The target was the methylated-DNA--protein-cysteine methyltransferase from Alteromonadales, or possibly one domain of it.

Target sequence: MNKNEKIQYIARLIPSGKVATYGQVADLAGFPNGARMVGRALAAAPEGSQIPWHRIINSQGKISLPKDSNAYREQMERLRSEGVIITNGKIKMSEYCWHPDSATLILSIPF

Starting nanobody (the binder), numbered sequentially rather than by an antibody scheme: DVQLVESGGGLVQPGGSLRLSCAASESIESFLTLAWYRQGPGEQRELVAVILNSGMAGYADSVKGRFTISRDNAKNMVYLLMSNLRPEDTAVYYCNRRGGRPWGQGTQVTVSS

Predicted complex (target, then binder):
């Protein structure tokens, strides 16, 4: 697996109705300080791969995309369809942040 | 190929502790994953602990809460701190990258009263 594929693998593990930060995904993929790599890996995803890019948000609990973009609207719609409440562009991370058992999860990652 | 040499094994009583070391012949800074495996008598080699370059770690259920994996990239070392050892922890312990070859000779840990 290349760097993008490793990050995309971790992204697929985020459950419906939960979110993860860019840094959390990078850390689980094994890349220190790799939050920017996550954005690039999601953009490089193969067409039709169905990677849940919408479940990844910034550390402030907000969507990073420009608010006037179609992609911002799409991410909002997908999160809301999964039951995520978004108020003034912000997600309550205490309720919606993905908290896997990382000790078990990391052992199961195939890379 | 990177050479990995395990050390620090020995005979210890149940409830005791040991720290295993793994010295690499080359820089480990670029290795995304490093791991400890073990092979008990008549058993297959099993994955015990994994440490990512990000510092995150994973553990087999049988050792969770008792073992701690760490890495020191500056010294090219990987460690396994084993606490509250049990007779079933008796095995030859190996360090490697995940999916890596070749295997070192390992270091014997024996837990016996």
């Amino acid at each position: 697996m290349n760097k993008n594929e490793k990050i995309q693998y971790i992204a697929r593990l985020i459950p419906s109705g939960k979110v993860a930060t860019y840094g959390q995904v990078a850390d689980l993929a094994g890349f220190p300080n790799g939050a920017r790599m996550v954005g690039r890996a999601l953009a490089a995803a193969p067409e039709g791969s169905q990677i849940p890019w919408h479940r990844i948000i910034n550390s402030q609990g907000k969507i990073s995309l420009p608010k006037d973009s179609n992609a911002y609207r799409e991410q909002m719609e997908r999160l809301r369809s999964e039951g995520v409440i978004i108020t003034n562009g912000k997600i309550k991370m205490s309720e919606y942040c993905w908290h896997p058992d990382s000790a078990t999860l990391i052992l199961s990652i195939p890379f | 190929d990177v050479q990995l040499v395990e050390s620090g094994g020995g005979l210890v009583q149940p409830g005791g502790s040991l720290r295993l070391s793994c010295a690499a012949s080359e820089s480990i800074e670029s290795f995304l994953t490093l791991a400890w495996y073990r092979q008990g008598p008549g058993e297959q080699r099993e994955l015990v602990a994994v440490i990512l370059n990000s510092g995150m770690a994973g553990y087999a259920d049988s050792v969770k809460g008792r073992f701690t994996i760490s890495r020191d990239n500056a010294k090219n070392m990987v460690y396994l701190l084993m606490s509250n050892l049990r007779p079933e922890d008796t095995a030859v312990y190996y360090c490697n990258r995940r999916g890596g070859r070749p295997w070192g000779q390992g270091t014997q840990v024996t837990v016996s009263s």

All structures and binding outcomes described here were predicted, not measured.

## Step 1: Y59K

Variant Y59K, assessed against the target, showed a loss in predicted affinity relative to the starting design. In CDR2, Y59 had formed a backbone-to-backbone hydrogen bond with target A103, whereas the variant could not be placed reliably. Lysine has the same backbone groups, so that bond alone did not explain the loss. The starting design remained the running best.

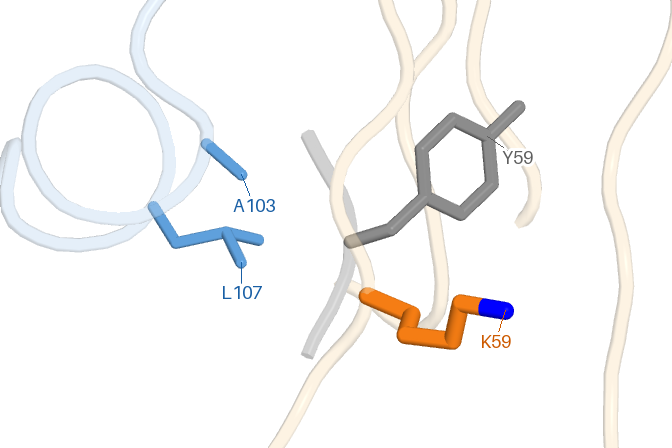
Y59K near target A103 and L107, with the old side chain in gray, the new one in orange and target residues in blue. Each close-up shows one of several predicted models, with close polar atoms joined by dashes; the description keeps to bonds found in a majority of the models.

## Step 2: G58L

When G58L was present, the binder's modelled hold on the target loosened sharply. G58, in CDR2, had grazed target helix residues S102, A103, I106 and L107; with leucine, no dependable complex emerged. Glycine's lack of a side chain may have let the helix approach closely. The change was dropped.

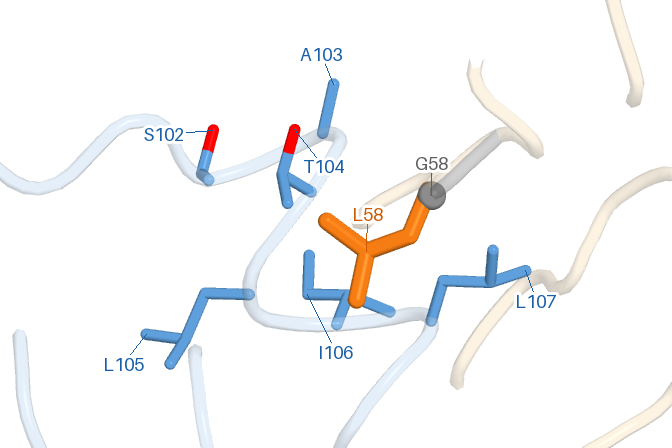
G58L laid onto the earlier design's pose, beside target residues S102 to L107.

## Step 3: G58M

With G58M installed, the binder was predicted to be far inferior. The light contact between G58 and the target helix again gave way to an uncertain binding mode. Methionine is unbranched and more flexible than leucine, so the difficulty probably lay in adding a side chain here. The change was not kept.

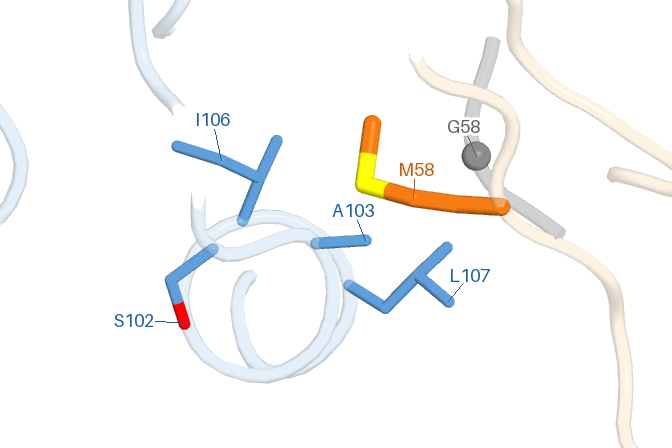
G58M with target S102, A103, I106 and L107.

## Step 4: N53G+S54D+Y59G

When N53G+S54D+Y59G was made, predicted binding was severely compromised, and the binder's position became unclear. In CDR2, N53 had brushed target G30 and P32, and Y59 had bonded to target A103. S54 had hydrogen-bonded to the backbones of target D27 and G30 and rested against P32. Aspartate beside the acidic D27 may have been repelled, and two new glycines may have loosened the loop, but these effects could not be separated. All three changes were discarded.

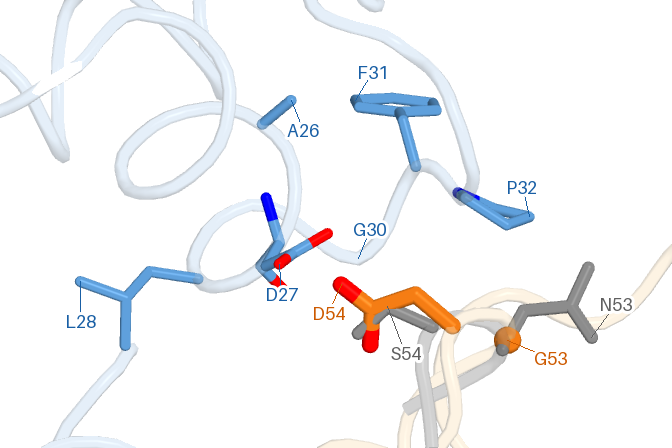
S54D and N53G laid onto the earlier design's pose, near target D27, G30 and P32.

## Step 5: R98T

R98T was evaluated, and computed affinity worsened greatly. From CDR3, R98 had hydrogen-bonded to the backbone of target I106, L107 and I109, where a helix runs into a loop. The variant had no reliable placement. Backbone carbonyls at the end of a helix suit a long, positively charged donor, and threonine probably lacked both the reach and the charge. Arginine was retained.

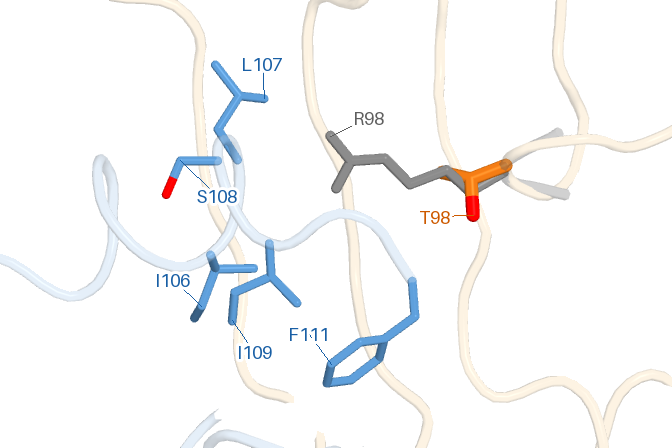
R98T laid onto the earlier design's pose, near target I106, L107, I109 and F111.

## Step 6: M56L+R98K+G99N

Variant M56L+R98K+G99N showed essentially no change in predicted affinity. In CDR2, L56 lay against target D27, L28 and I106, as methionine had. K98 kept the backbone hydrogen bond to target I109 but not those to I106 and L107. Position 99, in CDR3, made no persistent contact before or after. Binder L32 also lost its contact with target F111, and binder S54 its backbone bond with target G30. The conservative changes at 56 and 98 appeared tolerable in this combination, but the starting design stayed the running best.

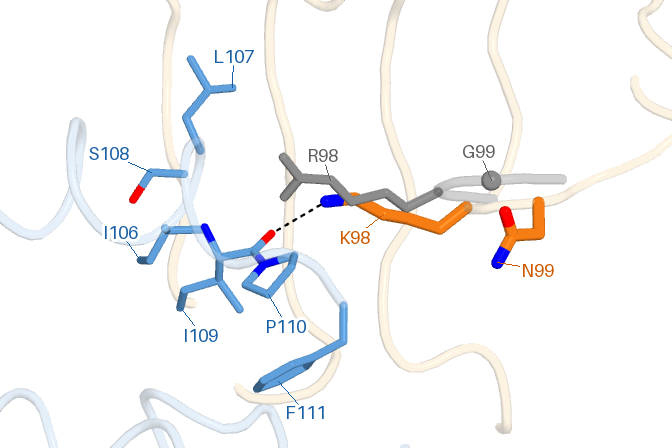
R98K and G99N with target I106, L107, I109 and F111.

## Step 7: T33A

With T33A present, the binder's predicted hold on the target tightened. This CDR1 position touched target F111 as either threonine or alanine. Nearby, binder V50 gained contact with target L107, while binder L52 lost contact with target L28. A small nonpolar side chain may have suited the phenylalanine ring better than a branched one carrying a hydroxyl, although the contacts did not establish this. The variant became the running best.

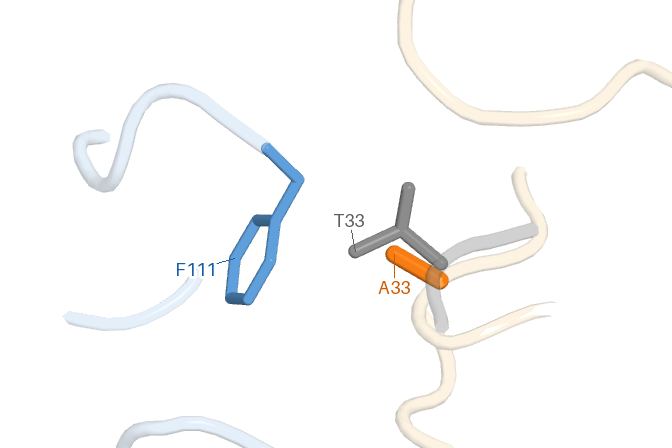
T33A beside target F111.

## Step 8: G58V

With G58V installed, the modelled binder proved much weaker than the running best. G58 had skimmed target A103, I106 and L107, and the valine variant could not be positioned with confidence. Even this shorter hydrophobic side chain seemed to crowd the helix or disturb the binder's backbone. Glycine was retained.

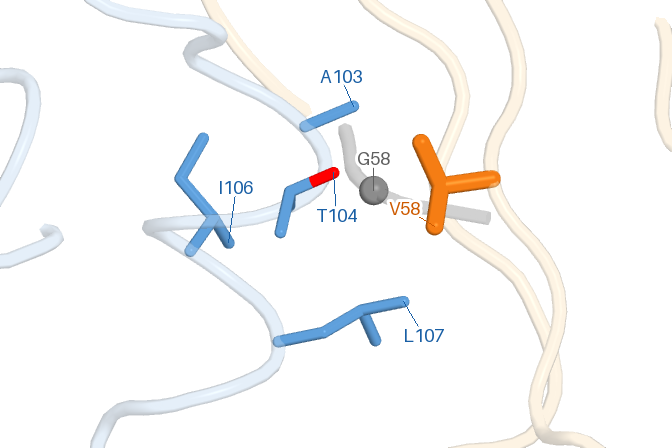
G58V with target A103, T104, I106 and L107.

## Step 9: M56I

When M56I was made, computed binding was heavily compromised. M56 had lain against target D27, L28 and I106, bridging two helices, but the variant yielded no trustworthy complex. Isoleucine is also hydrophobic and leucine had been tolerated in step 6, so the contacts did not explain the loss in this background. The change was set aside.

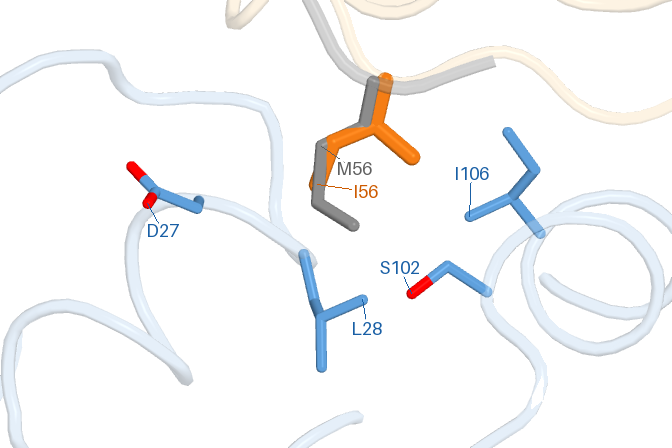
M56I with target D27, L28, S102 and I106.

## Step 10: S54N

S54N was evaluated, and predicted affinity fell steeply. S54 had sat against target D27 and G30 and hydrogen-bonded to the backbone of both; with asparagine, the binding mode was unresolved. Asparagine can also donate hydrogen bonds, which suggested that serine's small size and short reach mattered this close to the target's main chain. Serine was kept.

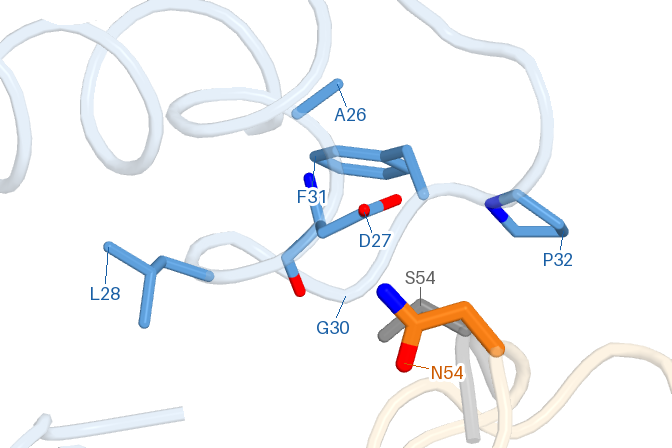
S54N laid onto the earlier design's pose, near target D27, G30, F31 and P32.

## Step 11: L52M+N53A+S54R

Variant L52M+N53A+S54R showed a large loss in predicted affinity. In CDR2, L52 had contacted target G30 and I106, N53 had grazed target G30 and P32, and S54 had bonded to the target backbone. No credible arrangement replaced these contacts. Arginine might have been too large for serine's site, but the three changes were not tested separately, and none was carried forward.

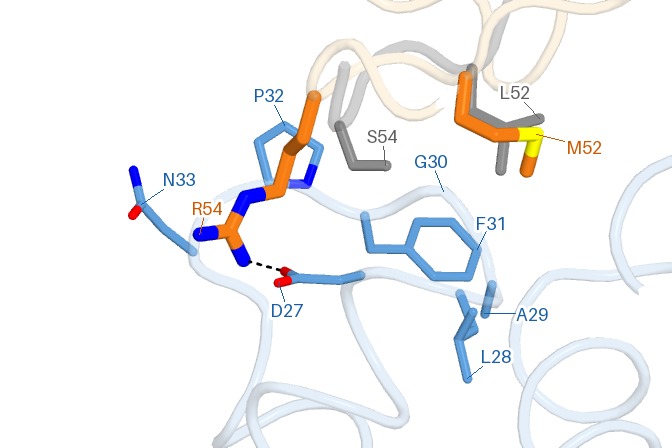
L52M and S54R with target D27, L28, G30 and P32.

## Step 12: L32S+A57I+R98K

With L32S+A57I+R98K present, the binder's modelled hold tightened. In CDR1, L32 had pressed against target K6, G30 and F31. Serine stayed against G30 and hydrogen-bonded to K6, offering a polar partner to the lysine. Position 57, in CDR2, touched the target helix only lightly as either alanine or isoleucine. K98 preserved arginine's backbone bonds to target L107 and I109 and its contact with F111, and also leaned on L107.

Elsewhere, binder L52 regained target L28 and binder N53 settled against target P32. Binder V50 and M56 lost contact with target I106, and binder Y59 lost its bond to target A103, which was evidently dispensable. No single change could be credited, and all three entered the running best.

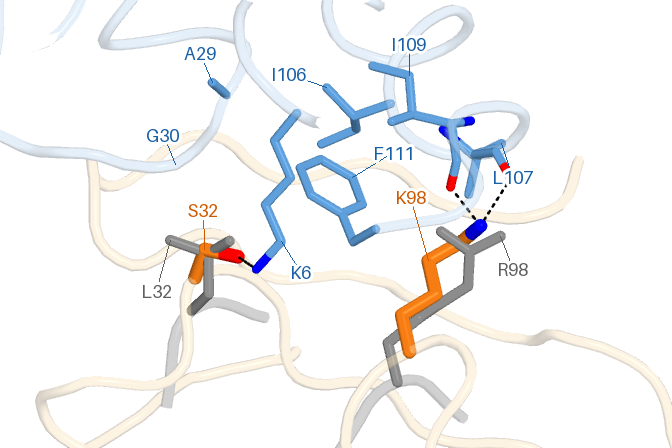
R98K and L32S with target K6, G30, L107, I109 and F111.

## Step 13: S54N

With S54N installed in the new background, the binder was predicted to be far poorer. Serine had hydrogen-bonded to the backbone of target D27 and rested against D27 and G30, and asparagine again left the complex poorly defined. The recurrence suggested a constraint of the site itself. The change was rejected.

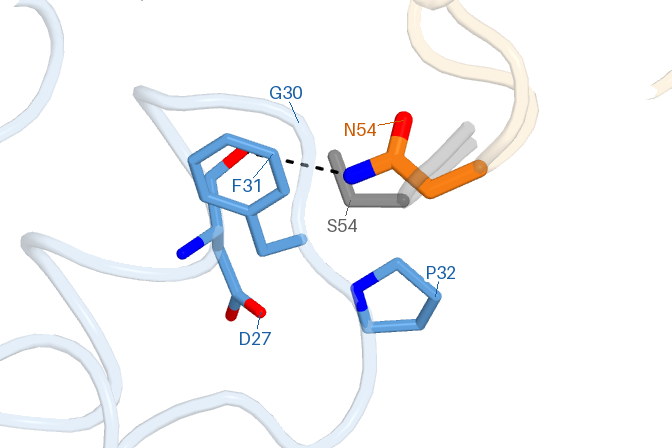
S54N with target D27, G30, F31 and P32.

## Step 14: S32G+S54K+Y59H

When S32G+S54K+Y59H was made, predicted binding was greatly compromised. G32 lost serine's hydrogen bond to target K6 and only grazed target G30. K54 formed a salt bridge with target D27 and touched P32, but lacked serine's backbone hydrogen bond and contact with G30. H59, like tyrosine, merely brushed target L107. Binder M56 exchanged contact with target D27 for I106. The new charge pair apparently did not offset the losses, although their individual costs were unknown. The running best stood.

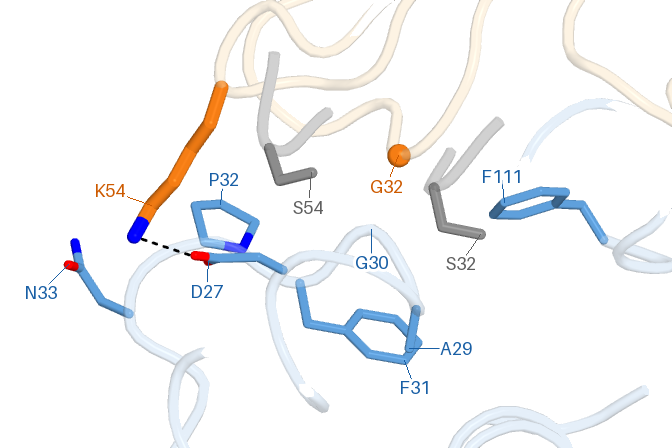
S54K and S32G with target D27, G30, P32 and F111.

## Step 15: N53H+S54R+G58A

N53H+S54R+G58A was evaluated, and computed affinity worsened sharply. N53 had rested on target P32, S54 had bonded to the backbone of target D27, and G58 had skimmed target A103, I106 and L107. The variant could not be placed dependably. Each change added bulk to CDR2, including at two positions that already appeared confined, but the cause could not be narrowed further. None was adopted.

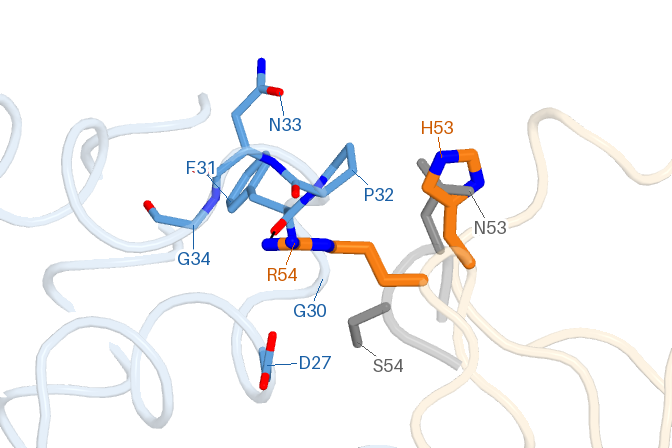
S54R and N53H with target D27, G30, P32 and N33.

## Step 16: I57F

Variant I57F showed a large drop in predicted affinity. Phenylalanine, like isoleucine, made only glancing contact with target A103 and I106, while binder V50 and M56 both regained contact with I106. These contacts did not account for the drop; the larger ring may have affected the binder's own structure. Isoleucine was retained.

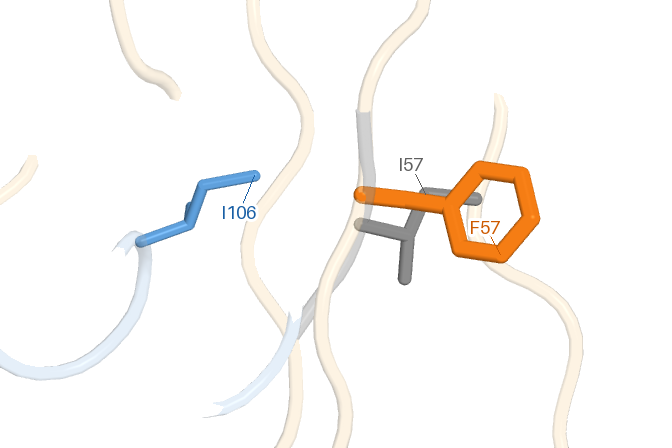
I57F near target I106.

## Step 17: K98M

With K98M present, the binder's predicted hold loosened drastically. K98 had hydrogen-bonded to the backbone of target L107 and I109 and lain against L107 and F111, whereas the methionine variant had no well-defined binding mode. Methionine offers a similarly long, flexible chain without a charged donor. Together with R98T, this suggested that the basic tip was the important feature. Lysine was kept.

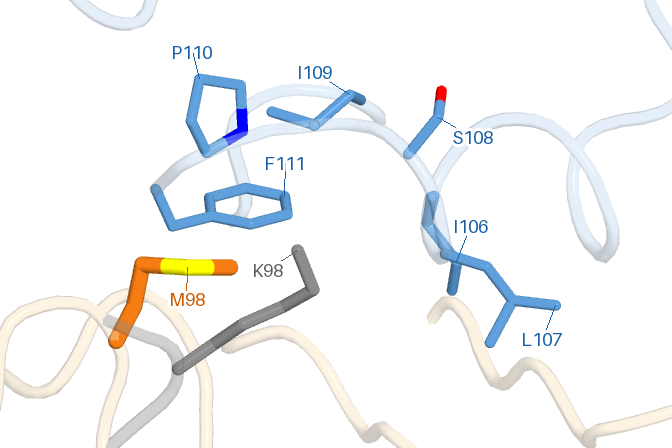
K98M laid onto the earlier design's pose, near target L107, I109 and F111.

## Step 18: M56I

With M56I installed, the binder was predicted to be superior. I56 kept methionine's contacts with target D27, L28 and S102 and added I106, while binder V50 shifted from target L107 to I106. Isoleucine may have filled the hydrophobic space between the two target helices more snugly. The same change had been strongly unfavorable in step 9, so its benefit seemed to depend on L32S+A57I+R98K, possibly through the adjacent I57. The variant became the running best.

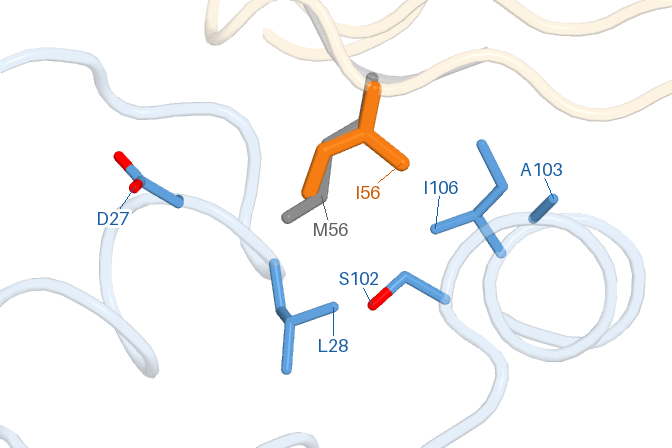
M56I with target D27, L28, S102 and I106.

## Step 19: S32I+N53S+I56M

When S32I+N53S+I56M was made, modelled binding was badly compromised. I32 touched target F31 and F111 but lost the hydrogen bond to K6 and the contact with G30. S53 replaced contact with target P32 by a hydrogen bond to the G30 backbone. M56 kept target D27 and I106 but not L28 or S102. Binder L52 also lost target L28, while framework residue K64 gained a hydrogen bond to target T104. The new bonds seemingly did not compensate for the losses around K6 and L28, and the changes were discarded together.

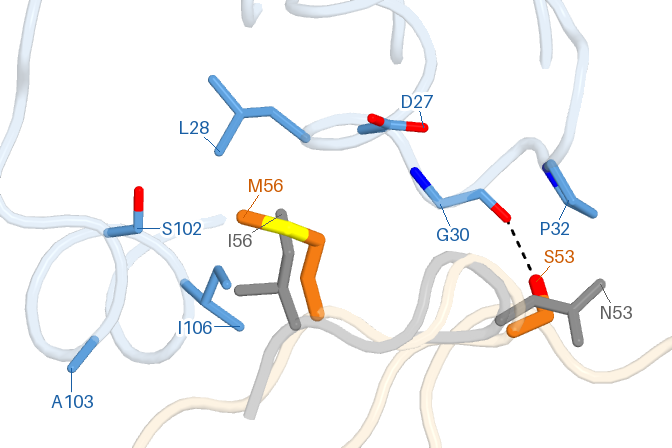
I56M and N53S with target D27, L28, G30, P32 and I106.

## Overall best design

The design from step 18 was the overall best. It carried L32S+T33A+M56I+A57I+R98K, had a confidently modelled interface, and was predicted to bind far better than the starting nanobody.

Final sequence: DVQLVESGGGLVQPGGSLRLSCAASESIESFSALAWYRQGPGEQRELVAVILNSGIIGYADSVKGRFTISRDNAKNMVYLLMSNLRPEDTAVYYCNRKGGRPWGQGTQVTVSS

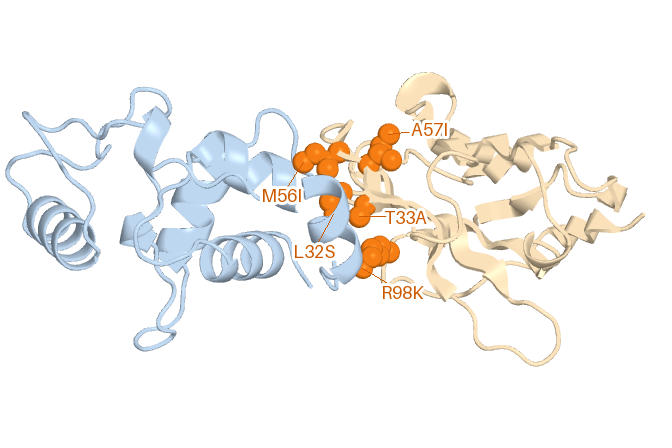
The whole final complex, with the target in pale blue, the binder in pale orange and side chains that differ from the start as orange spheres.

The predictions favored a binder that covered the hydrophobic surface formed by target L28, I106, L107 and F111. Binder L47, V50, L52 and I56 supplied aliphatic side chains for this, and the small A33 sat against F111. Isoleucine was preferred at 56 only after the changes at 32, 57 and 98 were in place.

Polar contacts flanked that surface. The predictions favored lysine or arginine at binder position 98 to engage the backbone of target L107 and I109, and serine at 54 to engage the backbone of target D27. Binder S32 bonded to target K6, and binder N53 rested on target P32, although neither was tested by a single change.

The predictions disfavored replacing binder G58 beside the target helix, enlarging S54 even when a salt bridge formed, and removing the basic side chain at 98. They also disfavored phenylalanine at 57 and lysine at 59, for reasons the contacts left unclear.